Interviewer: What surface of human Mucin-6 (MUC6) does this minibinder cover?

The target sequence: GHCSLEGGSFVTTFDARPYRFHGTCTYILLQSPQLPEDGALMAVYDKSGVSHSETSLVAVVYLSRQDKIVISQDEVVTNNGEAKWLPYKTRNITVFRQTSTHLQMATSFGLELVVQLRPIFQAYVTVGPQFRGQTRGLCGNFNGDTTDDFTTSMGIAEGTASLFVDSWRAGNCPAALERETDPCS

The starting binder: GSAEEIRKLVEDAKKELEEARRLFEEAKRLAEEGNLEEALLLLTEAIYELLEAIFELREAAYLAGDERLTEELERLAEELLKLIIEVMRLYVEIEREE

Predicted structure:
Amino acid sequence: GHCSLEGGSFVTTFDARPYRFHGTCTYILLQSPQLPEDGALMAVYDKSGVSHSETSLVAVVYLSRQDKIVISQDEVVTNNGEAKWLPYKTRNITVFRQTSTHLQMATSFGLELVVQLRPIFQAYVTVGPQFRGQTRGLCGNFNGDTTDDFTTSMGIAEGTASLFVDSWRAGNCPAALERETDPCS
Amino acid sequence: GSAEEIRKLVEDAKKELEEARRLFEEAKRLAEEGNLEEALLLLTEAIYELLEAIFELREAAYLAGDERLTEELERLAEELLKLIIEVMRLYVEIEREE
Repeated sequence: GHCSLEGGSFVTTFDARPYRFHGTCTYILLQSPQLPEDGALMAVYDKSGVSHSETSLVAVVYLSRQDKIVISQDEVVTNNGEAKWLPYKTRNITVFRQTSTHLQMATSFGLELVVQLRPIFQAYVTVGPQFRGQTRGLCGNFNGDTTDDFTTSMGIAEGTASLFVDSWRAGNCPAALERETDPCS
Repeated sequence: GSAEEIRKLVEDAKKELEEARRLFEEAKRLAEEGNLEEALLLLTEAIYELLEAIFELREAAYLAGDERLTEELERLAEELLKLIIEVMRLYVEIEREE
């Protein structure tokens, strides 16, 4: 299964459902019982410096009980706050420079993350077949049915991306609806 | 319905592809003239035009709800992917020289 986070705040789910959102928060991309130690993959979005999008991806975070690996737009990789030289390895995870413009996080548990650093910051998530039907978050549920890919953190299938995305916030951020009405209040 | 919406998405993608081609050619001229900062700005605009077009084709494919795309859509998708790779490659090359 493939999920992509591309420039312009575009997302394509594991079931190939495309959508776009604008938000300035940390969001859960992927949770699954297949990730060890309560692992989750998260995305950080912030205001963009380009006219074509209000927000853009600025970091991808893998979080478990043992690790907090952050791959950021400024090309710095940290684990639990400590900057790491690449290649970097834990028991189950290796982070390395794939090319002059791309980093890769490879794992023993069927998750692969490729981060494009240049010219723009983008991320590509790949999961093995053992994840089928067992994912939650912005990348959808990987069940072969796009009609319920917008399932919220409360288990409700929504018809709009904004309500779905808002439900997957992993922080104290303004809701998308509040942002659309008045950014100053 | 969906057929009308798909048509609009494809037409918008074509317009964005044409604009991106124009921007790419101008960026190449600027780079040859030594105007590297302006070239990078145009390449950035071309990238975002191409991403919009790619997204519109993905939406069109989603709305079509089938395994099969018309030959026109497949050809357009190939052109978009080929061009965005070329644009991004040139961007990185110019940035290294700067």

Designer: It covers a face of strands and neighboring loops. Binder helix 2 runs from target H52 across F10 to P18, while helix 3 meets the target loop containing R118, P119 and I120. All structures and outcomes here are computed predictions about the interface, not measurements.

Interviewer: Step 1 makes L to R at position 41, L to W at position 51 and R to T at position 58. What happens?

Designer: Binder L41 has no steady contact, L51 touches target G7 and F10, and R58 engages target E6, T12 and P18. The design ranks far lower and is dropped. W51 reaches target Q122, but T58 keeps only P18. Losing arginine's salt bridge to E6 and hydrogen bond to T12 may be responsible, though no edit is isolated.

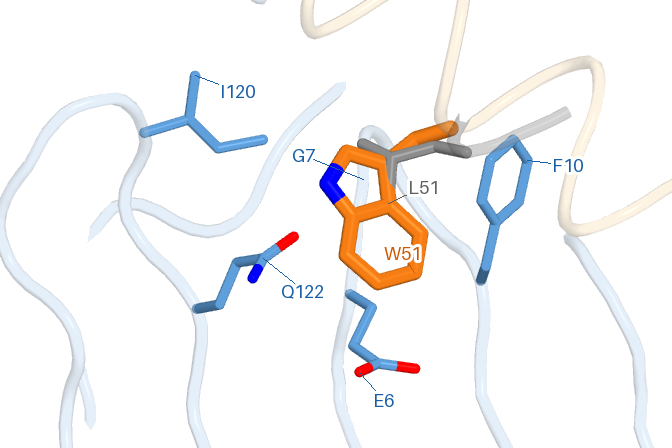
L to W at position 51 near target E6, G7, F10 and Q122, with the old side chain gray, the new one orange and target residues blue. Only one of the repeated predictions is pictured each time, with dashes for its possible hydrogen bonds; only those that persist from model to model count as bonds in the text.

Interviewer: Step 2 pairs L to R at position 41 with M to L at position 88.

Designer: Binder M88, in helix 3, rests against target P119 and I120. The pair is predicted to be neutral and is not kept. L88 touches only P119, but binder T44 and I47 pick up I120, perhaps compensating.

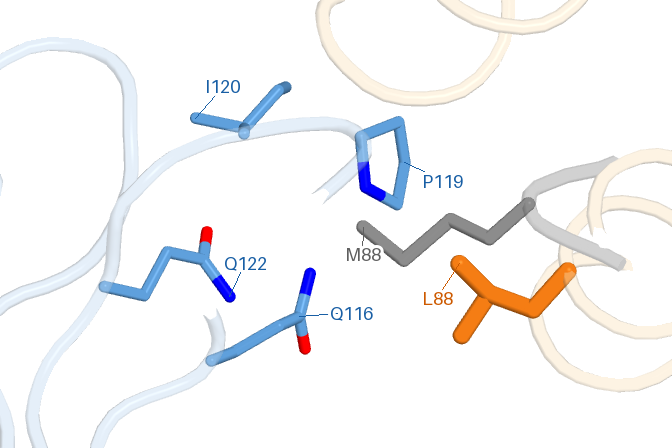
M to L at position 88 near target P119 and I120.

Interviewer: And step 3, with E to D at position 5, L to E at position 42 and E to L at position 59?

Designer: Of these, only E59 reaches the target, grazing P18. The design ranks slightly higher and becomes the parent sequence. L59 settles against P18, and leucine plausibly suits that nonpolar ring better than a carboxylate does, though the other edits may contribute.

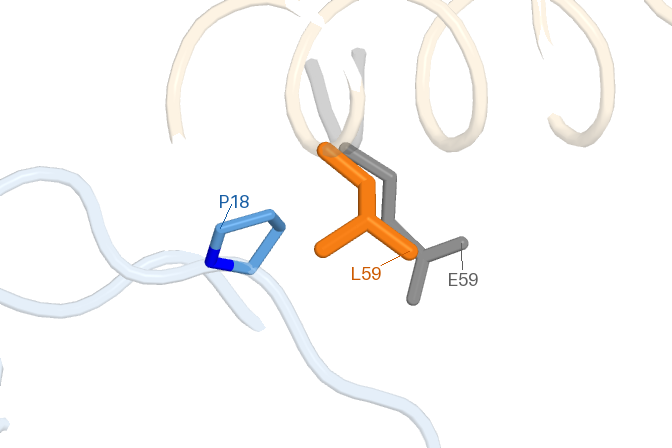
E to L at position 59 beside target P18.

Interviewer: Step 4 makes E to V at position 52, F to Y at position 55 and Y to T at position 62.

Designer: Binder E52 touches target F10 and forms a salt bridge with R20. F55 covers target F10, P18 and Y19, and Y62 meets target R17, P18 and T146. Predicted binding is essentially unchanged, so the parent sequence stays. V52 keeps F10, Y55 covers the same patch, and T62 only brushes the surface. The contacts do not explain why the losses cost so little.

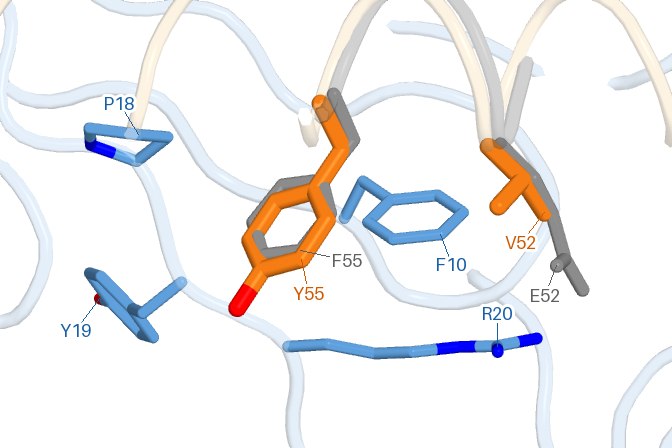
F to Y at position 55 and E to V at position 52 near target F10, P18, Y19 and R20.

Interviewer: What about step 5, D to E at position 5?

Designer: Binder D5 sits in helix 1, off the interface. Restoring glutamate leaves the rank about level, probably because it too misses the target. D5 stays.

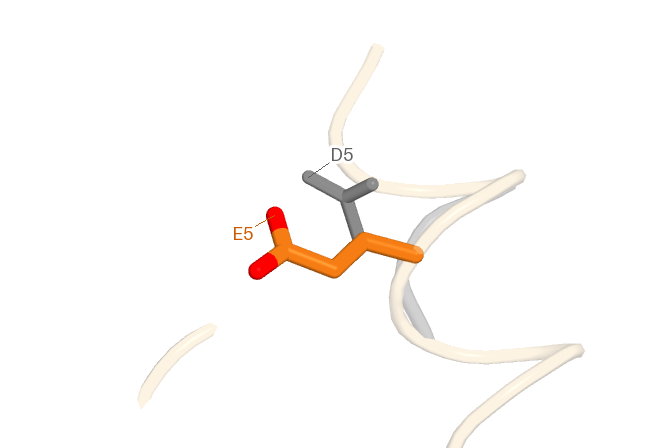
D to E at position 5, with no target residue nearby.

Interviewer: Step 6 combines E to L at position 16 with L to W at position 51.

Designer: Binder E16, in helix 1, has no steady contact, while L51 lies on target G7 and F10. Predicted binding is improved, and both edits enter the parent sequence. W51 keeps those partners, adds target E6 and hydrogen bonds to Q122, while L16 stays off the interface. The broad indole and its NH donor probably suit this site. That suggests tryptophan alone was not the problem in step 1, and points toward the loss of R58.

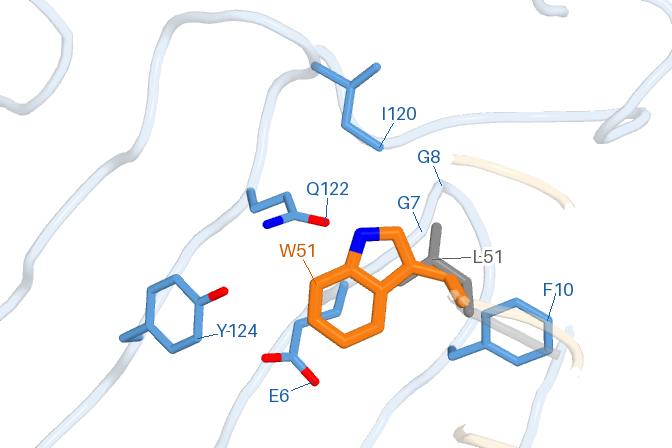
L to W at position 51 among target E6, G7, F10 and Q122.

Interviewer: How does step 7 fare, with G to D at position 1 and I to L at position 47?

Designer: Binder G1 has no target partner, and I47 touches target P119 and I120. The design ranks about the same and is set aside. L47 keeps only P119, which binder T44 now also touches, possibly offsetting the loss.

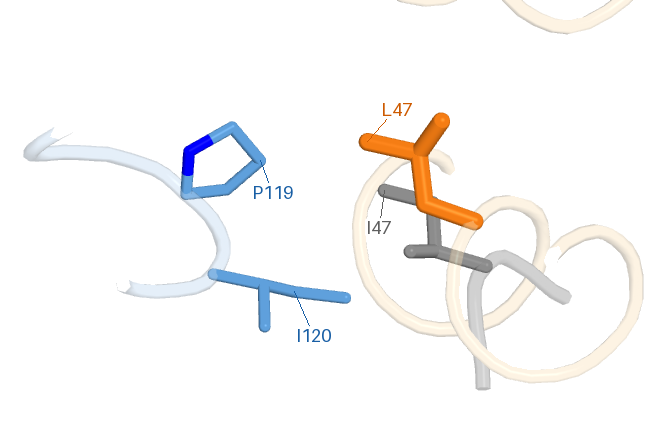
I to L at position 47 near target P119 and I120.

Interviewer: Step 8 is T to A at position 70.

Designer: Binder T70, in helix 3, makes no steady target contact. The edit is predicted to be neutral and is not retained. Alanine makes none either, which likely explains it.

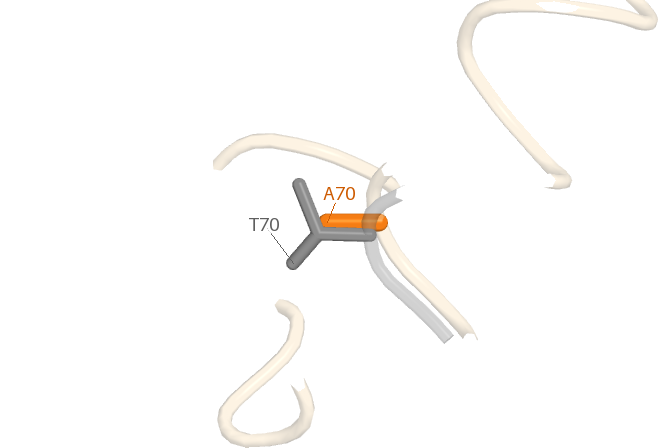
T to A at position 70, with no target residue nearby.

Interviewer: Step 9 makes L to R at position 41 and L to A at position 59. What follows?

Designer: Binder L41 is off the interface, and L59 leans on target P18. Predicted binding is reduced, so both edits are dropped. A59 scarcely reaches P18, and R41 finds no partner. Since R41 was tolerated in step 2, the shorter side chain at 59 is the likelier cause.

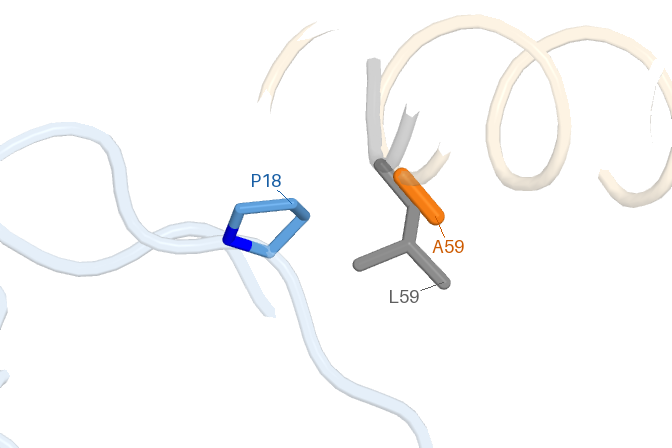
L to A at position 59 beside target P18.

Interviewer: And E to M at position 95, in step 10?

Designer: Binder E95 forms a salt bridge with target R118. The rank hardly moves, and E95 stays. Methionine only grazes R118, so the bridge may contribute little, as is common for charge pairs exposed to water.

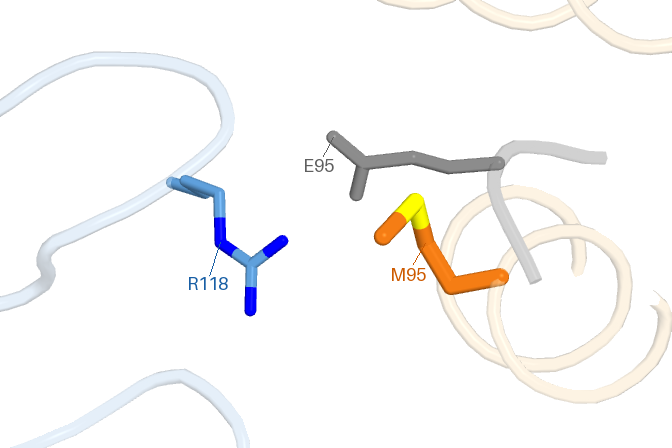
E to M at position 95 beside target R118.

Interviewer: Step 11 combines G to D at position 1, L to R at position 41, L to K at position 63 and T to A at position 70.

Designer: None of the old residues steadily touches the target. The set is predicted to be neutral and is not kept. The replacements make no contacts either. Binder L59 slips off target P18 without evident cost, so that contact may not fully explain step 9.

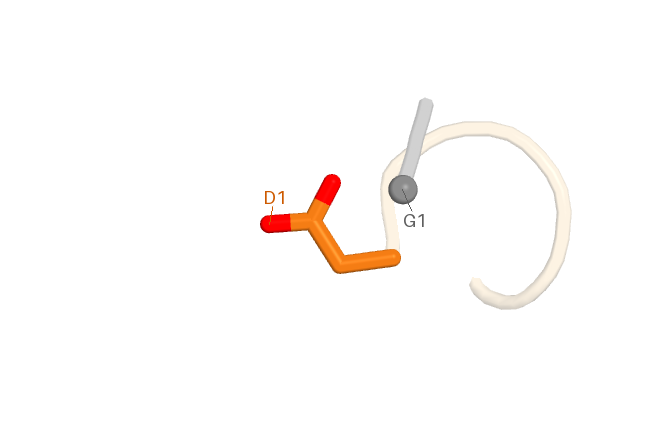
G to D at position 1, with no target residue nearby.

Interviewer: Step 12 makes A to E at position 3, K to E at position 15, I to L at position 47, E to A at position 56 and T to A at position 70.

Designer: Only I47 touches the target, at P119 and I120. The set is predicted to be slightly beneficial and becomes the parent sequence. L47 keeps P119, joined by binder T44. Binder E45 gains a hydrogen bond to target H52, and binder M88 reaches target Q116. The edits at 47 and 70 appeared in neutral steps, so no single edit earns the credit.

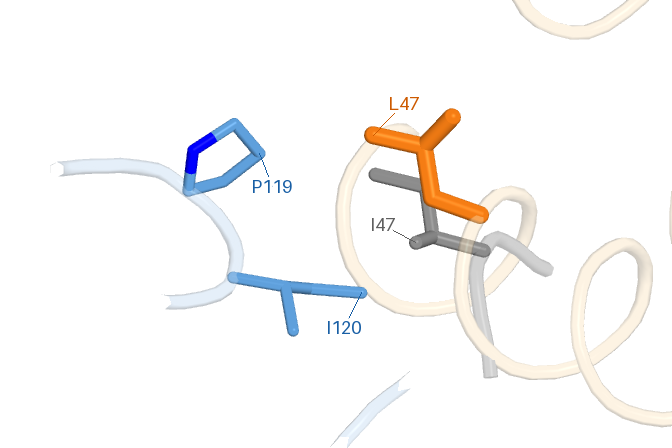
I to L at position 47 beside target P119 and I120.

Interviewer: What does step 13, E to Q at position 45, do?

Designer: Binder E45 lies against target H52 and hydrogen bonds to it. Predicted binding is about unchanged, and the parent sequence stands. Q45 keeps the hydrogen bond, suggesting that the charge is dispensable.

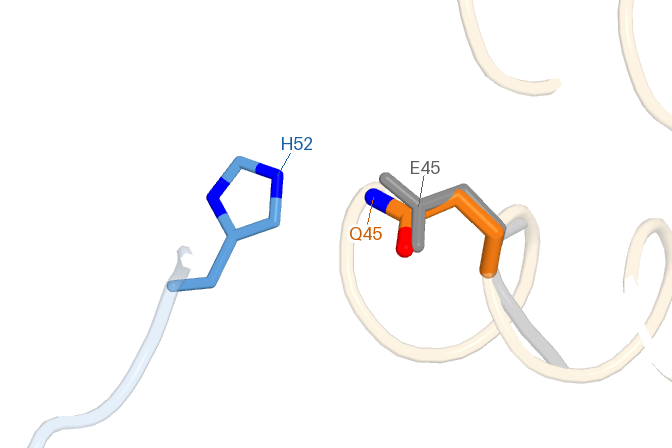
E to Q at position 45 beside target H52.

Interviewer: Step 14 is Y to W at position 62.

Designer: Binder Y62 covers target R17, P18 and T146, with a hydrogen bond to R17. The variant ranks about level and is not adopted. W62 covers the same residues and bonds to T146 instead. Threonine was also tolerated in step 4, so this position seems permissive.

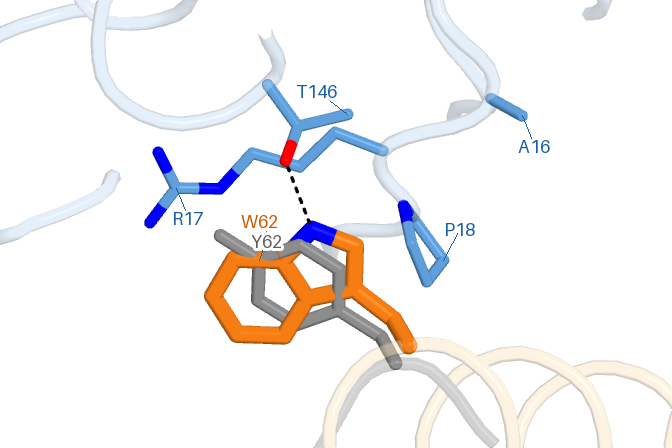
Y to W at position 62 near target R17, P18 and T146.

Interviewer: Which design ranks highest overall?

Designer: The one from step 12, which also carries the edits of steps 3 and 6. It ranks far higher than the start, and its interface is confidently predicted.

Its sequence: GSEEDIRKLVEDAKELLEEARRLFEEAKRLAEEGNLEEALLELTEALYELWEAIFALRLAAYLAGDERLAEELERLAEELLKLIIEVMRLYVEIEREE

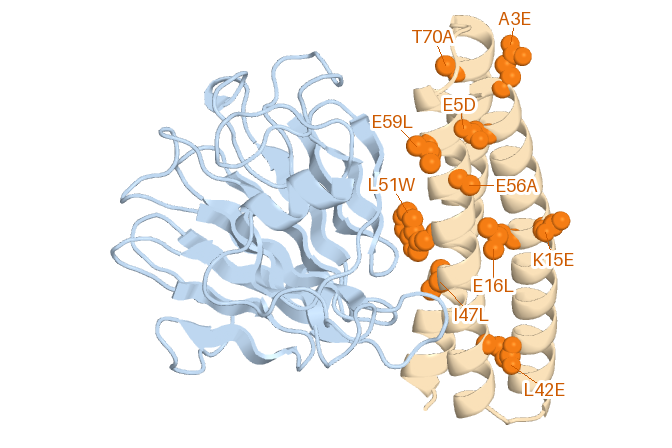
The final complex, with the target pale blue, the binder pale orange and side chains that differ from the start as orange spheres.

Interviewer: So what does this target want from a binder?

Designer: The predictions favor a helix 2 with tryptophan at 51, reaching target Q122, arginine at 58, paired with target E6, and a nonpolar side chain such as leucine at 59, beside target P18. Each preference is inferred from combined edits.

Binder Y48 and F55 lay aromatic rings over target H52 and F10 respectively, though neither is tested against a nonaromatic residue. Binder L47, M88 and Y91 give target P119 nonpolar company. Position 45 accepts either glutamate or glutamine as a hydrogen-bond partner, while 52, 62 and 95 appear tolerant. The changes the predictions argue against are shortening 58 to threonine and trimming 59 to alanine.